Nanobody mutations at the interface with YjaB

The target is the N-acetyltransferase YjaB: MTVVLRAATAGDGAAVAEVYLRSYDTALPDVRRPHTDDEVREYIRHVVIPRGTTWVARAAGSVVGMMVLDGERLGQLYLDPAWRGRGIGDRFVALAKERSPDGLTLWTFQVNAPARRFYERHGFTPTQWTDGDNEEGEPDVRYDWRP

The starting nanobody, numbered sequentially along its chain: EVQLVESGGGLVQPGGSLRLSCAASGFTFSDELMYWVRQAPGKGLEWVATISKDGDETYYVDSVKGRFTISRDNAKKSLYLQMNSLRAEDTAVYYCARGPPFPFFHRRKSEYPDYRGQGTLVTVSS

The predicted pose of the binder on its target:
């Protein structure tokens, strides 16, 4: 199965939103989302995509993954649950490192053990913890990668 | 050093119009997407409109589509919002903003409060 990574276009907004929502709800069922599904869809299509910082993974005519990379910040990385474990996340991280060779930073929720193992496997180290200094109010952890 | 100054708000009847302006300084205005956001009394911030760096692409929240027009003049470092067919639910303090206007998608609360102006009040009163 061929997976292609490319920059998102305006036409990808709906598909990116659905990957985000499905991935979030599967991985983080106990972390409150402060915005409705429709608010997320509207924001992704009209605020996130136009910034030009979103990448998509496509397979079999569908968007199956998304990454937002804004300078050194890896702001979002989500995969369709059915497409996990196939190296797509590895390819997104490789792309992020190529685009930001001097380093990367990200935040993930402390309860998201799979994401934390994934980033640690890719050479990220935890550097800061909070009690929920974020919109969700959920304890999180900062990870940094340096070459 | 970044300053954004909104103006043009006021009291208007339902169905009326207002034109908001935002004067920008302290950054390269033409390098940034710009946004209008609003905050109704007792409510959180709501994204209203986005405009691309050159002004060729615009985006609106569904509740204002067809009634509001965002525009920019990069030479004057100015952002505008033409608001037509105003309704009571449009009553809010309106802010212009550089960069995404809210903590959203696991964003730090501290990332956004310093990149908007003090706002301009629009009151639509029947």
């Amino acid at each position: 199965m061929t997976v292609v990574l490319r920059a998102a276009t305006a036409g990808d907004g709906a598909a990116v939103a659905e990957v985000y929502l499905r991935s979030y709800d599967t991985a983080l069922p106990d972390v409150r989302r402060p915005h409705t599904d429709d608010e997320v869809r509207e924001y992704i299509r009209h605020v996130v995509i136009p910034r030009g910082t979103t990448w998509v993974a496509r397979a079999a005519g569908s968007v199956v993954g998304m990454m937002v990379l804004d300078g050194e910040r890896l702001g979002q990385l989500y995969l369709d649950p059915a497409w996990r474990g196939r190296g797509i996340g590895d390819r997104f991280v490789a792309l992020a490192k190529e685009r930001s060779p001097d380093g990367l930073t990200l935040w993930t929720f402390q309860v998201n053990a799979p994401a934390r193992r994934f980033y640690e496997r890719h050479g990220f180290t935890p550097t800061q913890w909070t009690d929920g200094d974020n919109e969700e109010g959920e304890p999180d952890v900062r990870y940094d990668w340096r070459p | 050093e970044v300053q954004l100054v909104e103006s043009g708000g006021g009291l208007v009847q339902p169905g009326g119009s207002l034109r908001l302006s935002c004067a920008a300084s302290g950054f390269t205005f033409s390098d940034e997407l710009m946004y209008w956001v609003r905050q109704a009394p007792g409510k959180g911030l709501e994204w209203v409109a986005t405009i691309s760096k050159d002004g060729d692409e615009t985006y609106y929240v569904d509740s204002v589509k067809g009634r509001f027009t965002i525009s920019r003049d990069n030479a004057k470092k100015s952002l505008y919002l033409q608001m037509n067919s105003l309704r009571a639910e449009d009553t809010a303090v309106y802010y212009c903003a550089r960069g995404p206007p809210f903590p959203f998608f696991h964003r730090r609360k501290s990332e956004y409060p310093d990149y908007r102006g003090q706002g301009t009040l629009v009151t639509v009163s029947s």

All structures and binding effects described here come from computer predictions rather than measurements.

What does Gly99→Ala + Phe105→Tyr + Asp114→Lys do in the binder's CDR3 loop? Predicted binding is much stronger, and this design becomes the current lead. Phe105 sits among the target's Tyr20, Tyr43, Ile44, Val48 and Gln76, whereas Tyr105 lies against target Arg51 and Val68, leaving the binder's Phe104 to fill that largely hydrophobic pocket. Position 99 only grazes target Arg51 either way, and position 114 has no lasting contact. The rearranged loop may explain the gain, but this design cannot single out one mutation.

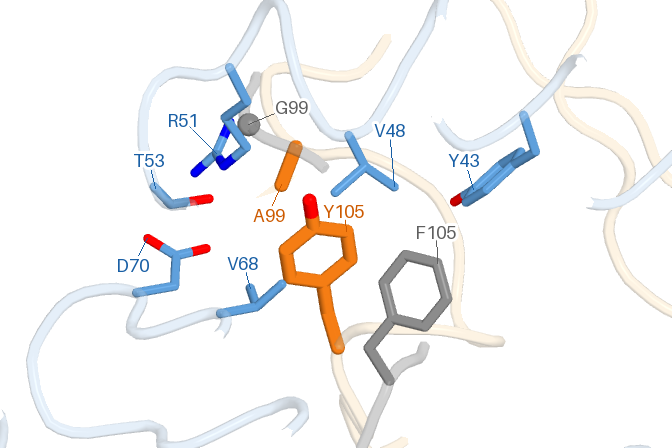
Phe105→Tyr and Gly99→Ala near target Arg51 and Val68, with the old binder overlaid on the new pose, old side chains gray, new ones orange and target residues blue. Throughout, dashed lines are the polar contacts of just the one model drawn; the text follows the consensus of the predictions, so the two can differ.

How does Pro100→Glu + Phe104→Ile compare? The pair is predicted to be harmful and is dropped. Pro100 rests against target Val47 and Arg51, while Glu100 brings a negative charge near target Asp70. Ile104 keeps most of the pocket contacts but loses target Val48. Charge repulsion, a less well filled pocket or both could be responsible.

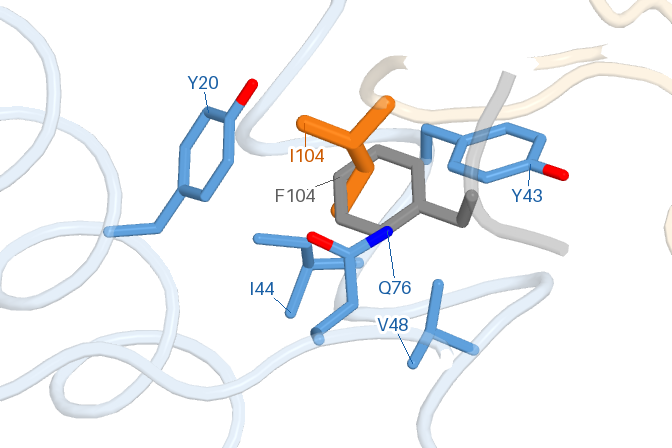
Phe104→Ile among target Tyr20, Tyr43, Ile44, Val48 and Gln76.

What happens with Pro101→Arg + Arg108→Lys, also in CDR3? The predicted loss is large, and the current lead stays. In that lead, Pro101 touches target Tyr43 and hydrogen-bonds to it through the backbone, while Arg108 lies against target Trp107 and forms a salt bridge with target Asp140. The new design cannot be placed reliably on the target, so it offers no contacts to explain the loss.

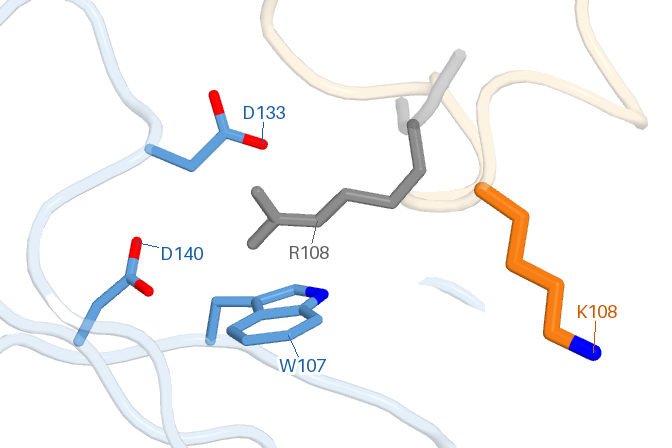
Arg108→Lys near target Trp107, Asp133 and Asp140, with the variant overlaid on the earlier design's pose.

What is the effect of Pro100→Gly alone? The modelled interface deteriorates, so proline stays. Glycine gives up the packing against target Val47 and Arg51, only brushing Arg51 and Asp70, and the binder shifts its pose. Proline's ring probably supplies both a contact surface and stiffness for the loop.

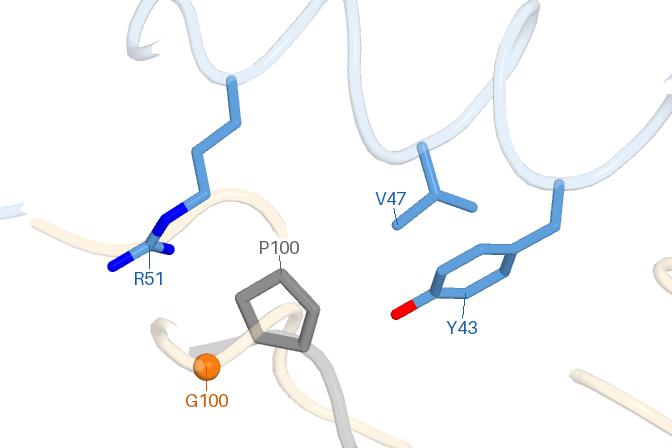
Pro100→Gly beside target Tyr43, Val47 and Arg51.

How do the larger side chains of Ala99→Leu + Pro100→Ile fare? Predicted binding is weaker, and neither is kept. Leu99 makes fuller contact with target Arg51, while Ile100 retains target Val47 but loses Arg51. The binder's Pro101 also stops packing against target Tyr43. Hydrophobic bulk seems a poor substitute for proline's shape, although Leu99 may share the blame.

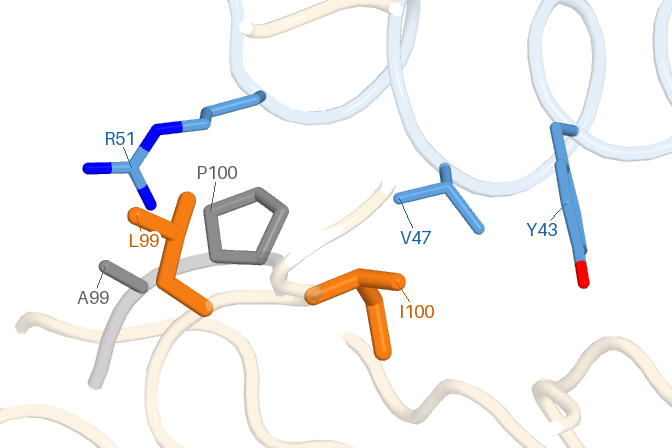
Ala99→Leu and Pro100→Ile beside target Tyr43, Val47 and Arg51.

What follows from Tyr105→Phe + His106→Arg? The modelled interface improves, making this design the current lead. Without the hydroxyl, Phe105 keeps target Arg51 and Val68 and adds Val48 and Asp70. Position 106 trades contact with target Trp107 and a backbone hydrogen bond to Arg73 for contact with target Gly75, a hydrogen bond to Tyr78 and a salt bridge with Glu136. Either mutation could account for the gain.

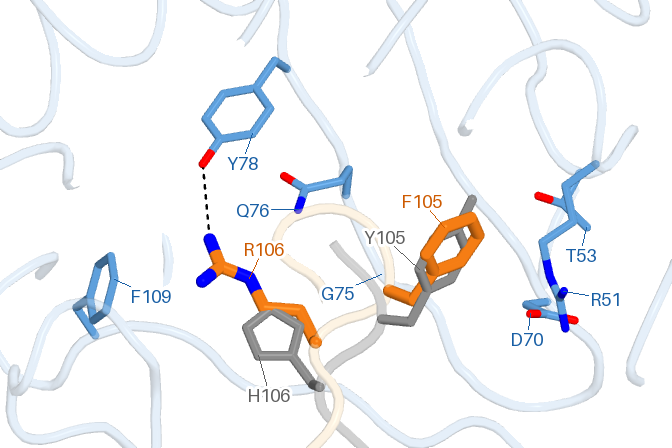
Tyr105→Phe and His106→Arg with target Arg51, Asp70, Gly75 and Tyr78.

What does Phe102→Asn + Ser110→Gly + Glu111→Asp do to CDR3? It brings a predicted loss and is set aside. Phe102 leans on target Glu135, which Asn102 scarcely reaches. Gly110 loses serine's hydrogen bonds to target Asp133, while Asp111 preserves the salt bridge with target Arg73. The changes at 102 and 110 therefore look the likelier causes.

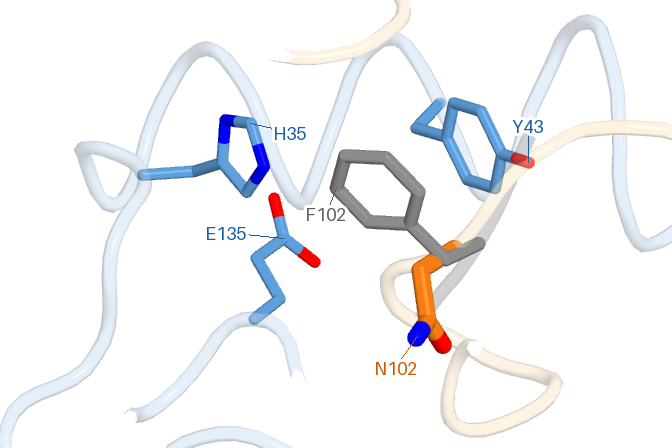
Phe102→Asn near target His35, Tyr43 and Glu135.

How does Glu57→Ala + Pro101→Trp + Phe102→Leu fare? Predicted binding is much weaker, and the current lead holds. Position 57, in CDR2, has no stable target contact in either form. Trp101 touches target Tyr43 as proline does, and Leu102 moves from target Glu135 to His35 and Tyr43. The binder's Pro103 loses target Tyr43, and its Ser110 loses a backbone hydrogen bond to target Asp133. These changes hardly explain so large a loss, though replacing proline may disturb the loop's shape.

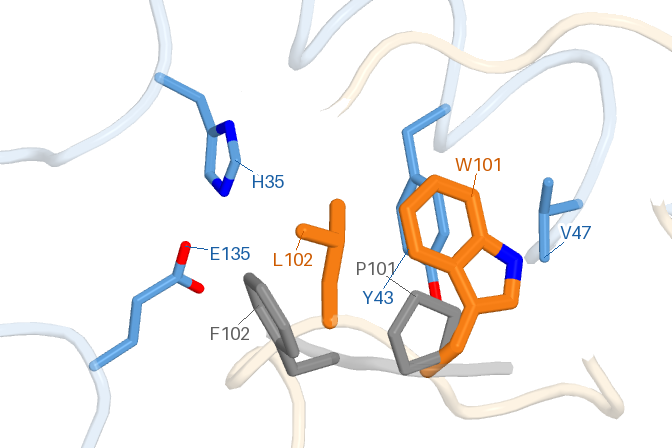
Pro101→Trp and Phe102→Leu near target His35, Tyr43, Val47 and Glu135.

What about Arg106→His + Arg107→Tyr? This combination is predicted to be harmful and is not carried forward. His106 exchanges arginine's contacts with target Gly75, Tyr78 and Glu136 for target Arg73, Trp107 and Phe109. The binder's Arg107 forms a salt bridge with target Asp70, despite lying near the target's positive Arg51 and Arg73. Tyr107 rests against that Arg73 but has no charge to pair with Asp70, which may be the cost.

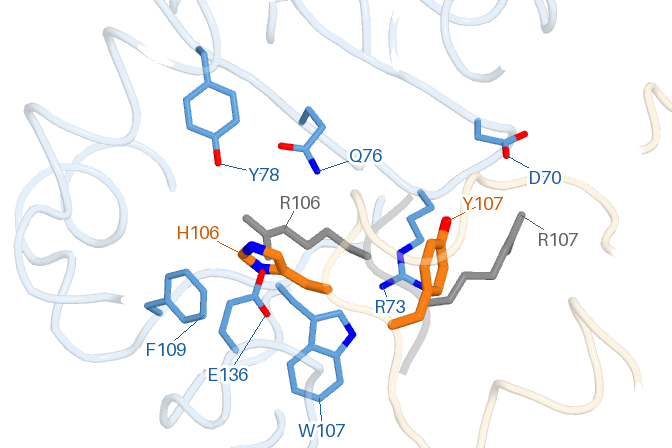
Arg106→His and Arg107→Tyr with target Asp70, Arg73, Trp107 and Glu136.

What comes of Phe104→Tyr + Arg108→Val? The modelled interface deteriorates, and both mutations are discarded. Phe104 is surrounded by the hydrophobic pocket, whereas Tyr104 merely skims target Gln76, perhaps because its hydroxyl is hard to bury. Val108 still touches target Trp107 but loses the salt bridge with target Asp140 and the hydrogen bond to the backbone of Asp133. Either change could matter.

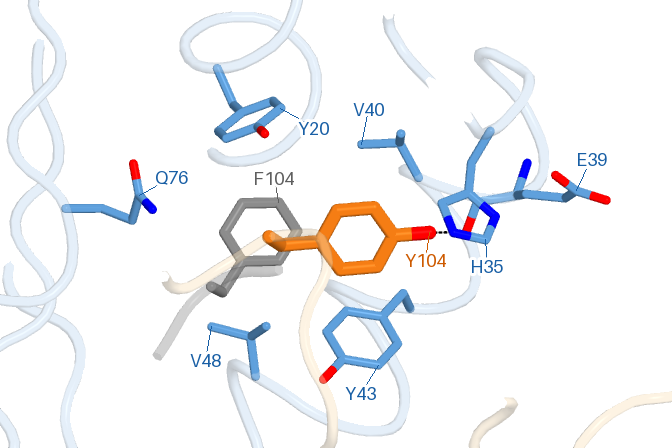
Phe104→Tyr with target Tyr20, Val40, Tyr43, Val48 and Gln76.

What does Arg106→His do on its own? It is predicted to be helpful, and this design becomes the current lead. Histidine gives up target Tyr78 and Glu136, but hydrogen-bonds to the backbone of target Gly75 and nestles against Gly75 and Trp107. A compact ring apparently suits this spot better than a long, charged side chain. The result also clarifies the earlier pairs: Tyr105→Phe is helpful without Arg106, and Arg107→Tyr accounts for the predicted loss in its design.

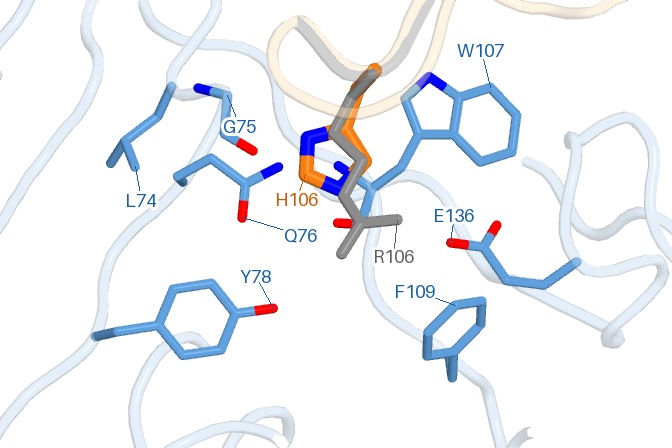
Arg106→His with target Gly75, Tyr78, Trp107 and Glu136.

How does Tyr59→His in CDR2 compare? It is predicted to be harmless, with no clear gain, so the current lead keeps tyrosine. Both rings lie against target His46 and Pro50. Histidine adds a hydrogen bond to His46, which may do little more than replace bonds to water.

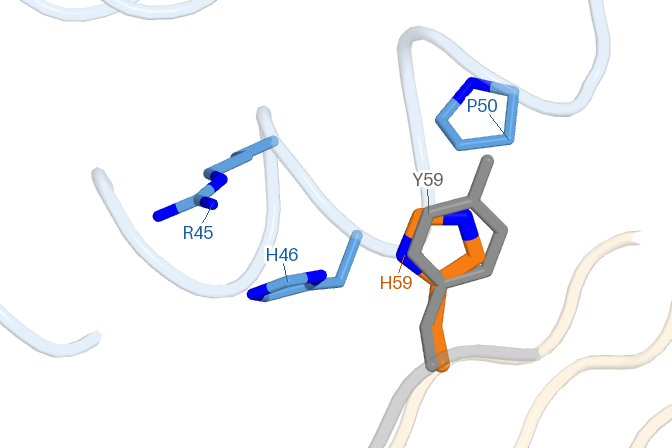
Tyr59→His beside target Arg45, His46 and Pro50.

What happens with Leu33→Pro + Pro101→Phe + His106→Gly? Predicted binding is weaker, and the current lead is unchanged. In CDR1, Leu33 covers target Pro50 and Arg51, while Pro33 only grazes Arg51. Phe101 loses the backbone hydrogen bond to target Tyr43. Gly106 bonds through its backbone to target Arg73 but has no ring to set against target Gly75 and Trp107. Each site loses something, so the cause cannot be narrowed down.

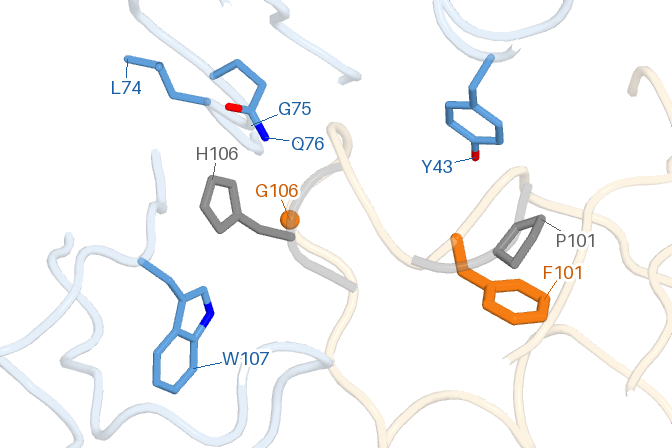
Pro101→Phe and His106→Gly near target Tyr43, Gly75 and Trp107.

What is the effect of Tyr115→Asp, at the end of CDR3? It causes a large predicted loss, so tyrosine stays. Tyr115 makes only glancing contact with target Arg73, and Asp115 has no lasting contact, which explains little. Elsewhere, however, the binder's Phe104 loses target Tyr20 and Ile44, and its Phe102 loses target Glu135. Tyr115 may support the loop conformation that positions those rings.

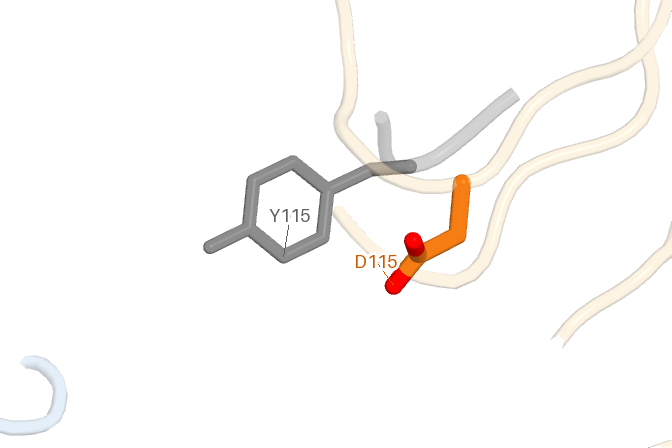
Tyr115→Asp, with the old binder overlaid on the new pose and no target residue close enough to draw.

How does the charge reversal Arg108→Asp fare? It is predicted to be harmful and is not kept. Arg108 lies against target Trp107, forms salt bridges with target Asp133 and Asp140, and hydrogen-bonds to the Asp133 backbone. Asp108 exchanges all of this for a salt bridge with target Arg142. A long, positive side chain seems the better match for this acidic patch.

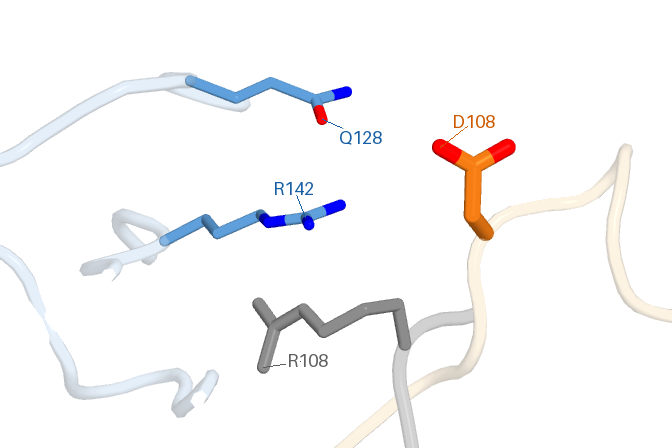
Arg108→Asp near target Gln128 and Arg142.

The best design overall is the one produced by Arg106→His alone: EVQLVESGGGLVQPGGSLRLSCAASGFTFSDELMYWVRQAPGKGLEWVATISKDGDETYYVDSVKGRFTISRDNAKKSLYLQMNSLRAEDTAVYYCARAPPFPFFHRRKSEYPKYRGQGTLVTVSS

Its modelled interface is confidently placed, and its predicted binding is much stronger than that of the starting nanobody. Because positions 105 and 106 return to their starting residues, it differs only by Gly99→Ala + Asp114→Lys. Neither makes substantial target contact, so they probably act through the shape of CDR3, and no design separates their effects.

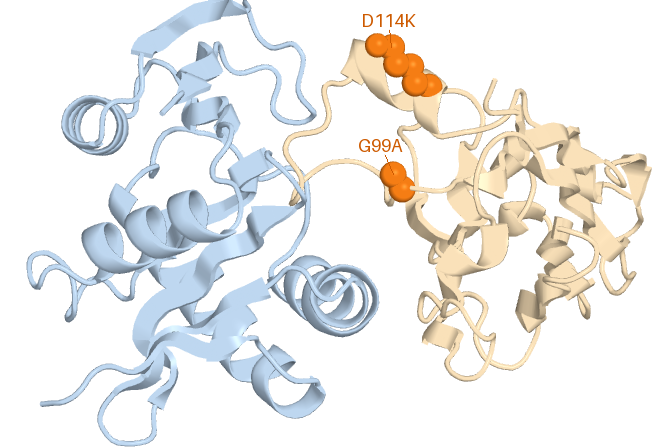
The whole final complex, with the target pale blue, the binder pale orange and the side chains that differ from the start as orange spheres.

The predictions favor a binder whose CDR3 carries most of the interface. They prefer Phe104 in the pocket formed by target Tyr20, Tyr43, Ile44, Val48 and Gln76, Phe105 against target Arg51 and Val68, and His106 beside target Gly75 and Trp107. Polar partners surround this core: the binder's Arg107 pairs with target Asp70, Arg108 with target Asp133 and Asp140, Ser110 with target Asp133, and Glu111 with target Arg73. Outside CDR3, the binder's Leu33, Trp47 and Tyr59 cover the helical target surface from Tyr43 to Arg51, and histidine is tolerated at 59.

The predictions also favor keeping the binder residues that appear to shape the loop: Ala99 together with Lys114, as well as Pro100, Tyr115 and, less certainly, Pro101. They argue against replacing those prolines, removing the positive charge at 107 or 108, or placing aspartate at 115. Changes to Phe102 or Phe104 also look unfavorable, although they are tested only alongside other mutations.